User: The target is an RCK C-terminal domain-containing protein from Cyanophyceae.

Target sequence: MIDTLHGLLISEVAYGYGVVVVLHQTPPETATLMPSDDLLLAVGDRIVVLSSIEGLKRIEQGTIASPTWQVRINSALTKDSAFDGANVISRMSGYRLSGARELMNNLPQILPKPLYLHQAERLVRELKRSRVKAELIQPFYQQTGE

Starting minibinder: HERPLYRLREVPAGAAEEGGLLVEIDVDGNFIVLYEPFENLTEEQRRELARLLRRAESPPPRDTPEFRAEAENAARDILSQ

This is the structural model for those sequences.
Amino acid sequence: MIDTLHGLLISEVAYGYGVVVVLHQTPPETATLMPSDDLLLAVGDRIVVLSSIEGLKRIEQGTIASPTWQVRINSALTKDSAFDGANVISRMSGYRLSGARELMNNLPQILPKPLYLHQAERLVRELKRSRVKAELIQPFYQQTGE
Amino acid sequence: HERPLYRLREVPAGAAEEGGLLVEIDVDGNFIVLYEPFENLTEEQRRELARLLRRAESPPPRDTPEFRAEAENAARDILSQ
């Protein structure tokens, strides 16, 4: 029995299950090769993945790897920076926009949603481009693979 | 099109050693289907997919522009046949 993938970002499927998402389609639209990591999978979508048998077993069993990296948001240069930062956070992490706006009003704060390493690295880079200072941190205790 | 539906337990054991699988998945979890072009891959295409999968499963990041371009080229090559 295959677990459901709707509600995950492409990046979460890719890094959470250890697969490469090669193609995405919302029928009857034309398929997209190498879809964006920020694409949110919806009911009715189809994907093509490149995977080992072990990766497919993980998808079937729903044994997604746990994201363990945290991003701390330190400061925003201006009110416009804070506004842009909230949009970037929501787009790249899937965290709800209203929560991201509240977080930006109470800096410094740790984004409550943990992320996969590359997802977190990308988020920090894009926040810097929006004049928002942020940094990667490990979880408070040692990473446990789950 | 009528494509065979697969469950993971029904995939031949040797398929894993052929450099991974291209699999179409219904995001709602109803189907796993071997991606139709996979059955007609040349040996060169299989080797290229195996190389890409090994890079994706290794700790190095696979979000680099180079990796994405190589994966897209491989997929486009398969789709053009």

Reply: Every structure and binding outcome here comes from computation, not from experiment.

User: What does the binder substitution R76M do?

Reply: Predicted binding is reduced relative to the starting design. In the binder's third helix, methionine rests against target Leu33 just as Arg76 does, so the contacts do not explain the drop.

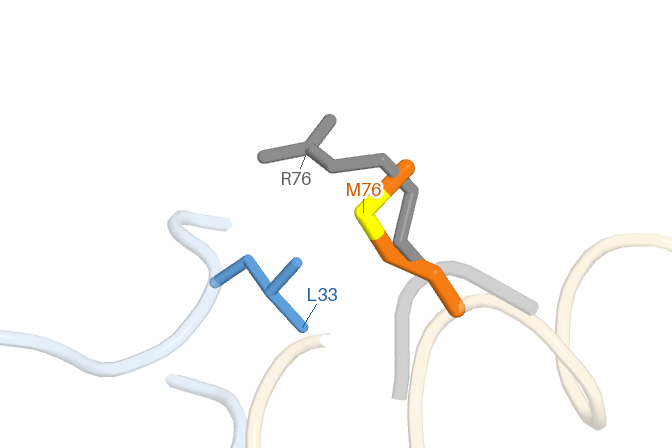
R76M beside target Leu33, with the old side chain gray, the new one orange and target residues blue. Each close-up shows one of several predicted models, with close polar atoms joined by dashes; the description keeps to bonds found in a majority of the models.

User: And R76F at the same position?

Reply: Computed binding goes down sharply. Arg76 touches target Leu33, but the phenylalanine variant cannot be placed reliably on the target. Both hydrophobic replacements do worse, suggesting that arginine's charge or polarity matters here.

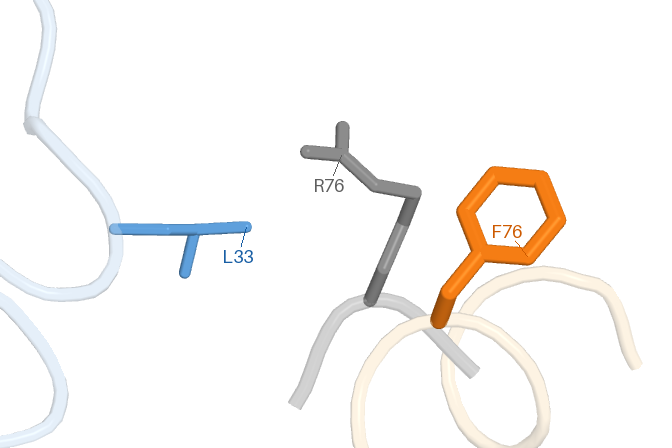
R76F near target Leu33, with the variant overlaid on the earlier design's pose.

User: How does L21Y in the first strand fare?

Reply: It underperforms in silico. Tyrosine keeps the backbone hydrogen bond to target Ser51 and the contact with Ile53, but loses target Leu56. Leucine probably fits this hydrophobic patch better, and new contacts elsewhere do not compensate.

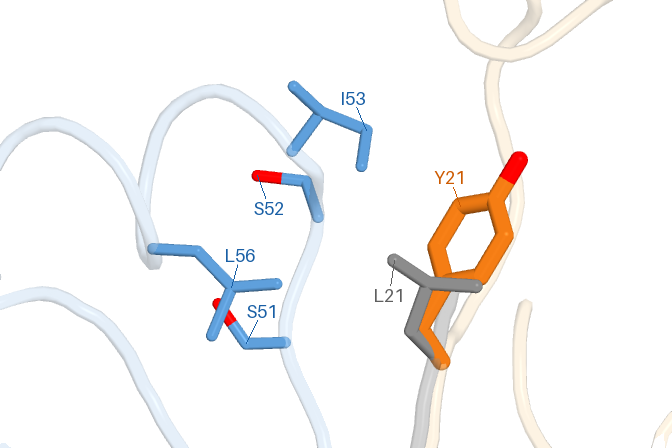
L21Y with target Ser51, Ser52, Ile53 and Leu56.

User: What about R68M in the third helix?

Reply: Predicted affinity is lower. Binder Arg68 forms a salt bridge with target Asp37, hydrogen bonds to the backbone of target Met34 and Pro35, and lies against that methionine. The replacement cannot supply these polar interactions and makes no lasting contact.

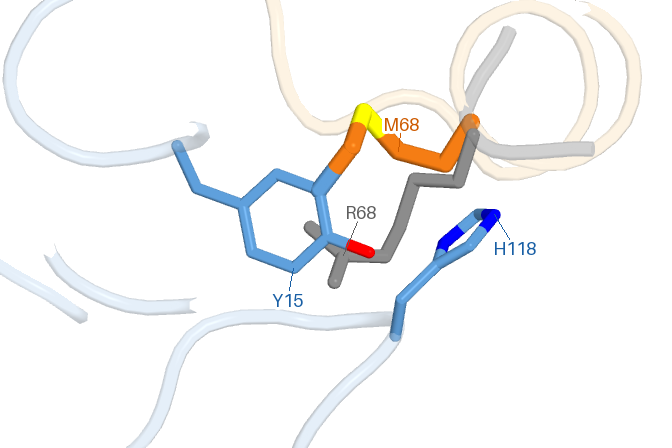
R68M with target Tyr15 and His118, the old binder superimposed on the new pose.

User: What happens with E57M in the second helix?

Reply: Predicted binding is greatly reduced. Binder Glu57 has no consistent partner on the target, whereas methionine reaches target Gly18. Meanwhile, binder Leu21 loses target Ile53, so the added contact may disturb the fit nearby.

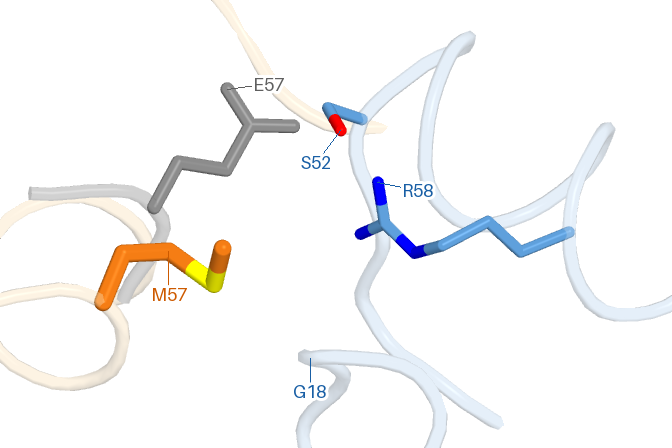
E57M with target Gly18, Ser52 and Arg58.

User: How about A75M in the third helix?

Reply: Predicted binding is improved, making this the best design so far. Alanine touches only target Val22, while methionine also reaches Leu33, probably filling out this hydrophobic surface. Binder Leu8 also gains target Ile53, and binder Tyr35 gains target Leu23. A75M is carried forward.

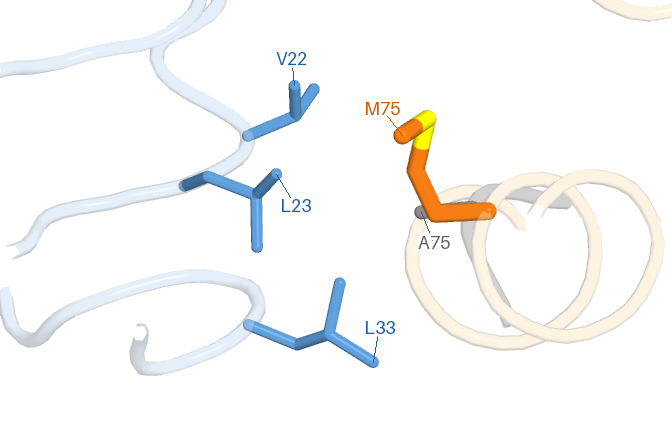
A75M with target Val22, Leu23 and Leu33.

User: On that background, what does the loop substitution V27T do?

Reply: Predicted binding is essentially unchanged, so valine stays. Threonine preserves the backbone hydrogen bonds with target Leu5, His6 and Asp45. It gives up packing against target His6, Arg46 and Ile47 but hydrogen bonds to the backbone of Ala42 and Asp45, apparently an even trade.

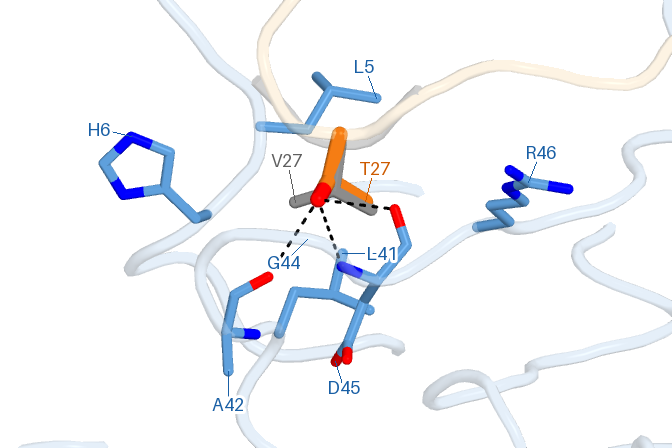
V27T among target Leu5, His6, Leu41, Ala42, Gly44, Asp45 and Arg46.

User: And E24R in the first strand?

Reply: Computed binding holds about level, and the substitution is not kept. A salt bridge with target Arg46 becomes a close approach of like charges, while contact with target Val48 remains. Binder Asp26 now pairs with Arg46, which may offset the cost, and the neighboring binder loop rearranges its hydrogen bonds.

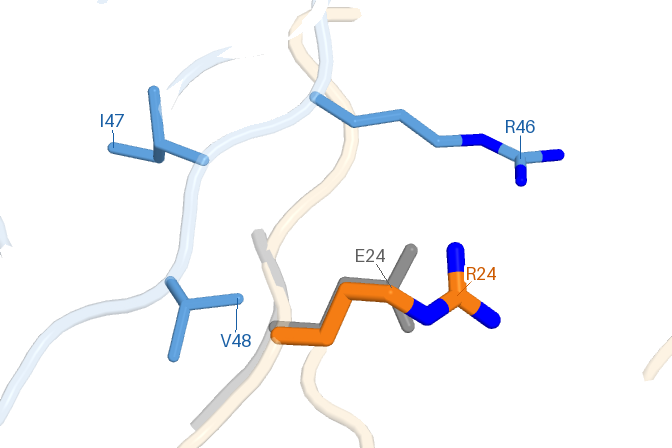
E24R with target Arg46, Ile47 and Val48.

User: What comes of L52Y in the second helix?

Reply: It is computed to be strongly unfavorable. Binder Leu52 only grazes target Leu50, yet the variant has no dependable bound arrangement. The larger ring may disrupt the binder's own packing, though the contacts cannot establish that.

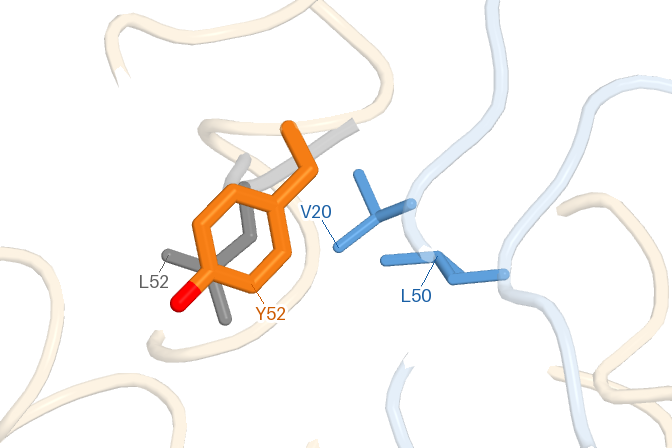
L52Y near target Val20 and Leu50, with the variant overlaid on the earlier design's pose.

User: What does Y35R do in its loop?

Reply: Predicted affinity is about the same, so tyrosine remains. Binder Tyr35 leans on target Leu23 and Val48, whereas arginine finds no stable partner. Those ring contacts seem to contribute little.

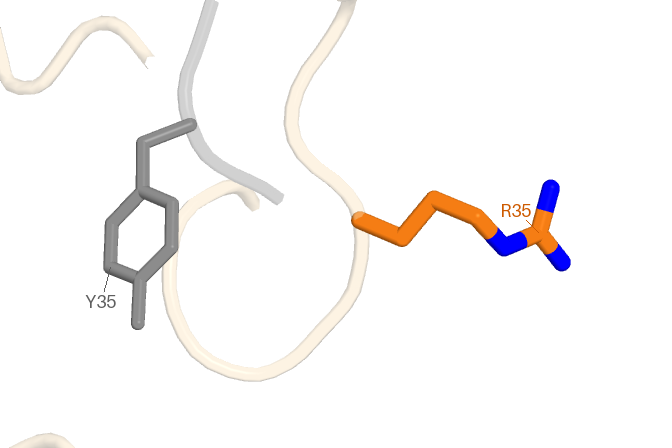
Y35R with the old binder superimposed on the new pose and no target residue near enough to draw.

User: And Y35A?

Reply: Predicted binding is again roughly unchanged, and the variant is set aside. Alanine also loses target Leu23 and Val48, though binder Phe38 picks up the latter, and binder Val27 and Asp28 shed some contacts. Together, these variants suggest that the tyrosine is dispensable.

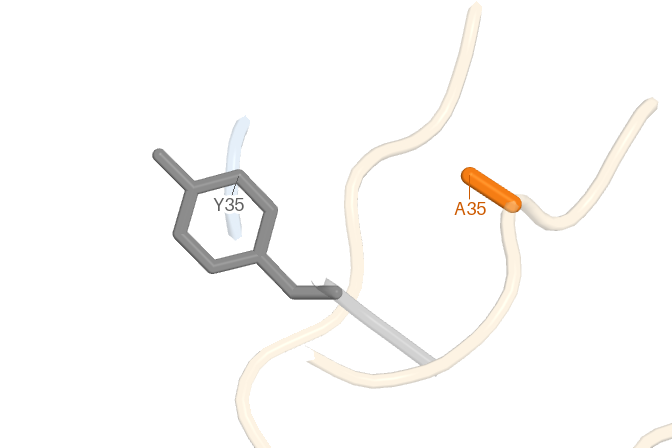
Y35A with the old binder superimposed on the new pose and no target residue within drawing range.

User: How does I25Q in the first strand turn out?

Reply: Computed binding goes down steeply. Binder Ile25 pairs its backbone with target Ile47 and nestles against target Val49 and Ile59. With glutamine, no trustworthy pose emerges, plausibly because a polar amide suits this hydrophobic site poorly.

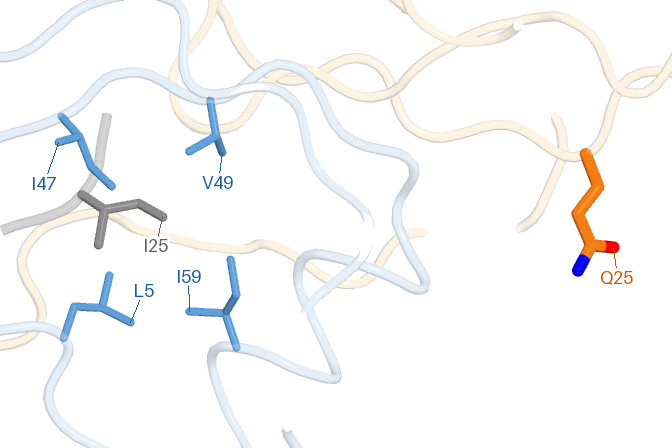
I25Q near target Leu5, Ile47, Val49 and Ile59, with the variant overlaid on the earlier design's pose.

User: What about L22W on the same strand?

Reply: It underperforms in silico by a wide margin. Tryptophan retains leucine's contacts with target Val48 and Leu50 and adds target Val22. However, binder Leu8 loses target Ile53, and binder Val27 loses its backbone bond to target His6 and its contact with Arg46. The bulky ring may shift the binder out of place.

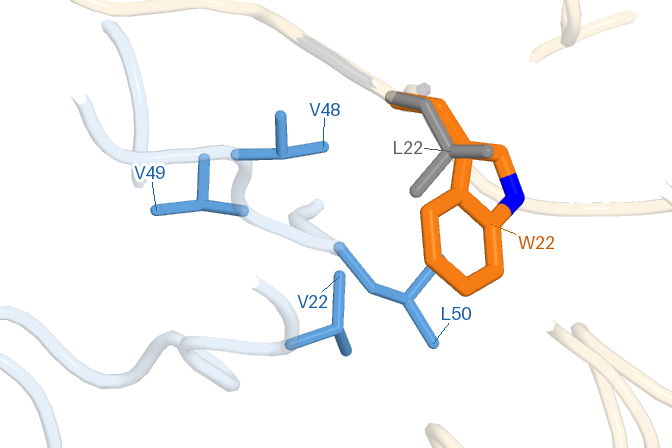
L22W with target Val22, Val48, Val49 and Leu50.

User: What is the effect of L49E in the second helix?

Reply: Predicted affinity is much lower. Binder Leu49 sits against target Leu50, and the glutamate variant cannot be positioned with confidence. Burying a charge against that nonpolar side chain is probably costly.

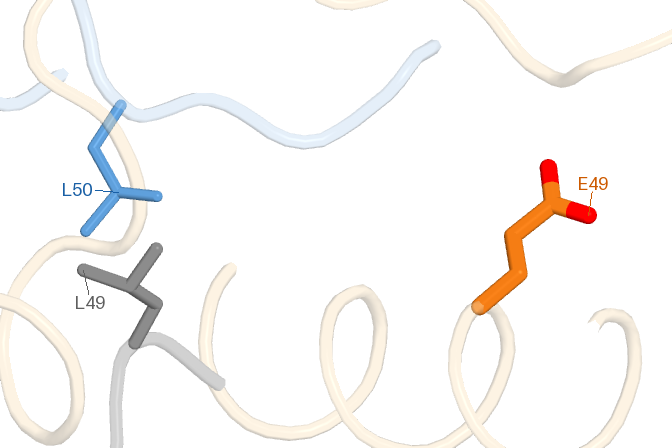
L49E near target Leu50, with the variant overlaid on the earlier design's pose.

User: How does the loop substitution V27L compare?

Reply: Computed binding is about equal to that of the best design so far, which keeps valine. Leucine holds most of the same packing, apart from target Arg46, and backbone pairing shifts to target Gly44 alongside Asp45. Neighboring binder Asp28 loses its contacts while binder Tyr6 and Ile25 gain target Leu5, so the region appears adaptable.

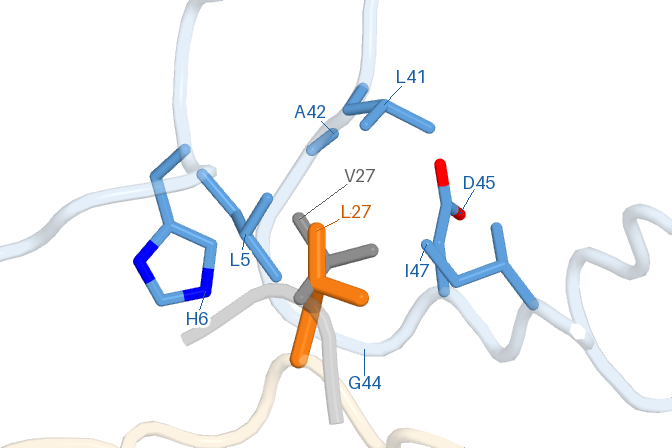
V27L among target Leu5, His6, Leu41, Ala42, Gly44, Asp45 and Ile47.

User: What happens with A16G, in the loop before the first strand?

Reply: Predicted binding is reduced. Alanine brushes target Ile53, glycine makes no persistent contact, and binder Tyr35 loses target Leu23. Those losses look modest, so added loop flexibility may contribute.

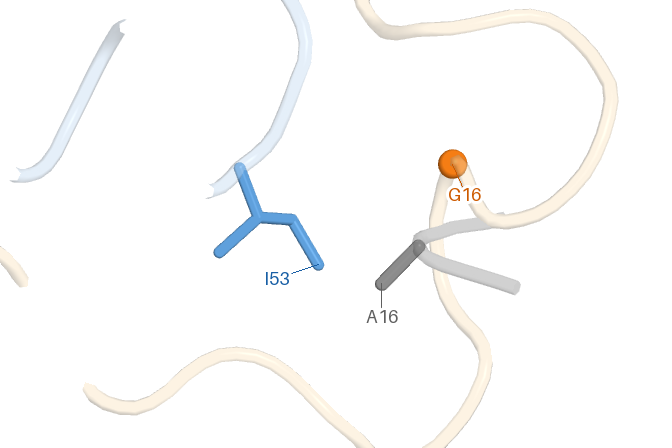
A16G beside target Ile53.

User: And G20P in that loop?

Reply: It outperforms the best design so far in silico and is carried forward. Glycine and proline both just skim target Leu50 and Ser51, so contacts do not explain the gain. Proline restricts the backbone and may steady the entry into the binder's first strand.

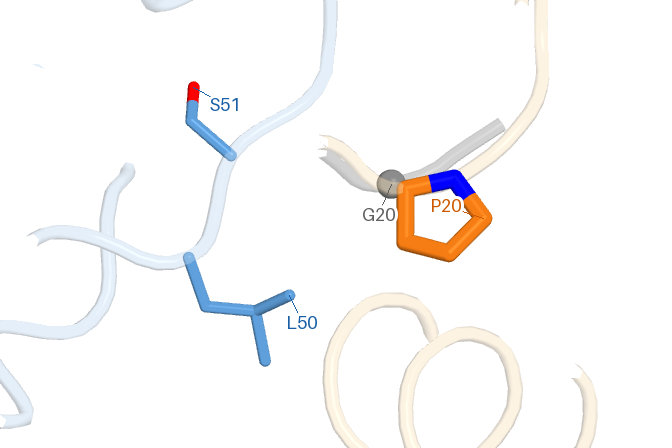
G20P with target Leu50 and Ser51.

User: With that proline in place, what does L22F do?

Reply: It is computed to be unfavorable. On this background, binder Leu22 contacts target Leu50, while phenylalanine also reaches target Val22 and Val48. Despite further gains elsewhere, adjacent binder Leu21 loses target Leu56. As with tryptophan, an aromatic ring seems to add local contact at the expense of the wider fit.

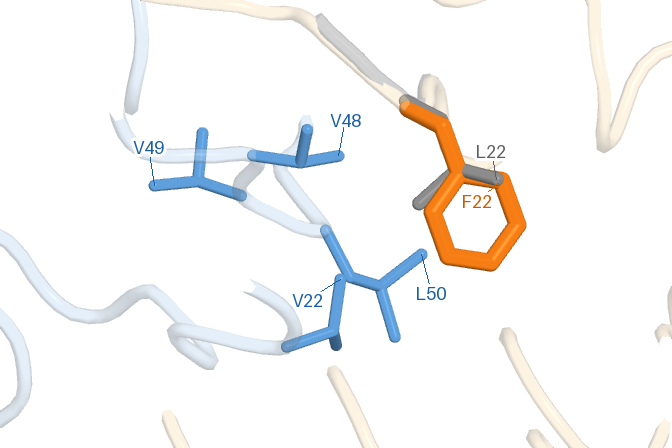
L22F with target Val22, Val48, Val49 and Leu50.

User: Which design is best overall?

Reply: The one carrying A75M and G20P. Its predicted binding is greatly improved over the start, and its interface is modelled with confidence.

Final sequence: HERPLYRLREVPAGAAEEGPLLVEIDVDGNFIVLYEPFENLTEEQRRELARLLRRAESPPPRDTPEFRAEAENAMRDILSQ

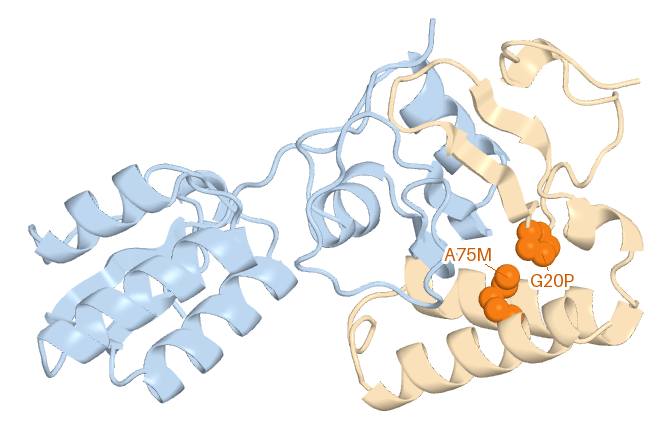
The final complex, with the target pale blue, the binder pale orange and the side chains changed by G20P and A75M as orange spheres.

User: What does this target want from a binder?

Reply: The predictions favor a strand whose backbone pairs with target Ile47, Val49 and Ser51, here through binder Ile25, Val23 and Leu21. Their aliphatic side chains cover target Val49, Ile53, Leu56 and Ile59, while binder leucines 22, 49 and 53 gather around target Leu50. Proline is preferred to glycine at binder position 20, just before the strand.

On the binder's third helix, the models favor methionine at 75, long enough to reach target Val22 and Leu33. They also favor arginine at 68, where it engages target Asp37 and the nearby backbone, and at 76. Binder positions 24, 27 and 35 tolerate the replacements tried, without predicted gain.

The predictions argue against aromatic rings at binder positions 21, 22, 52 and 76, glutamine at 25, glutamate at 49, glycine at 16, and methionine in place of the charged residues at 57, 68 and 76. Extra contact appears to help only when the rest of the interface keeps its fit.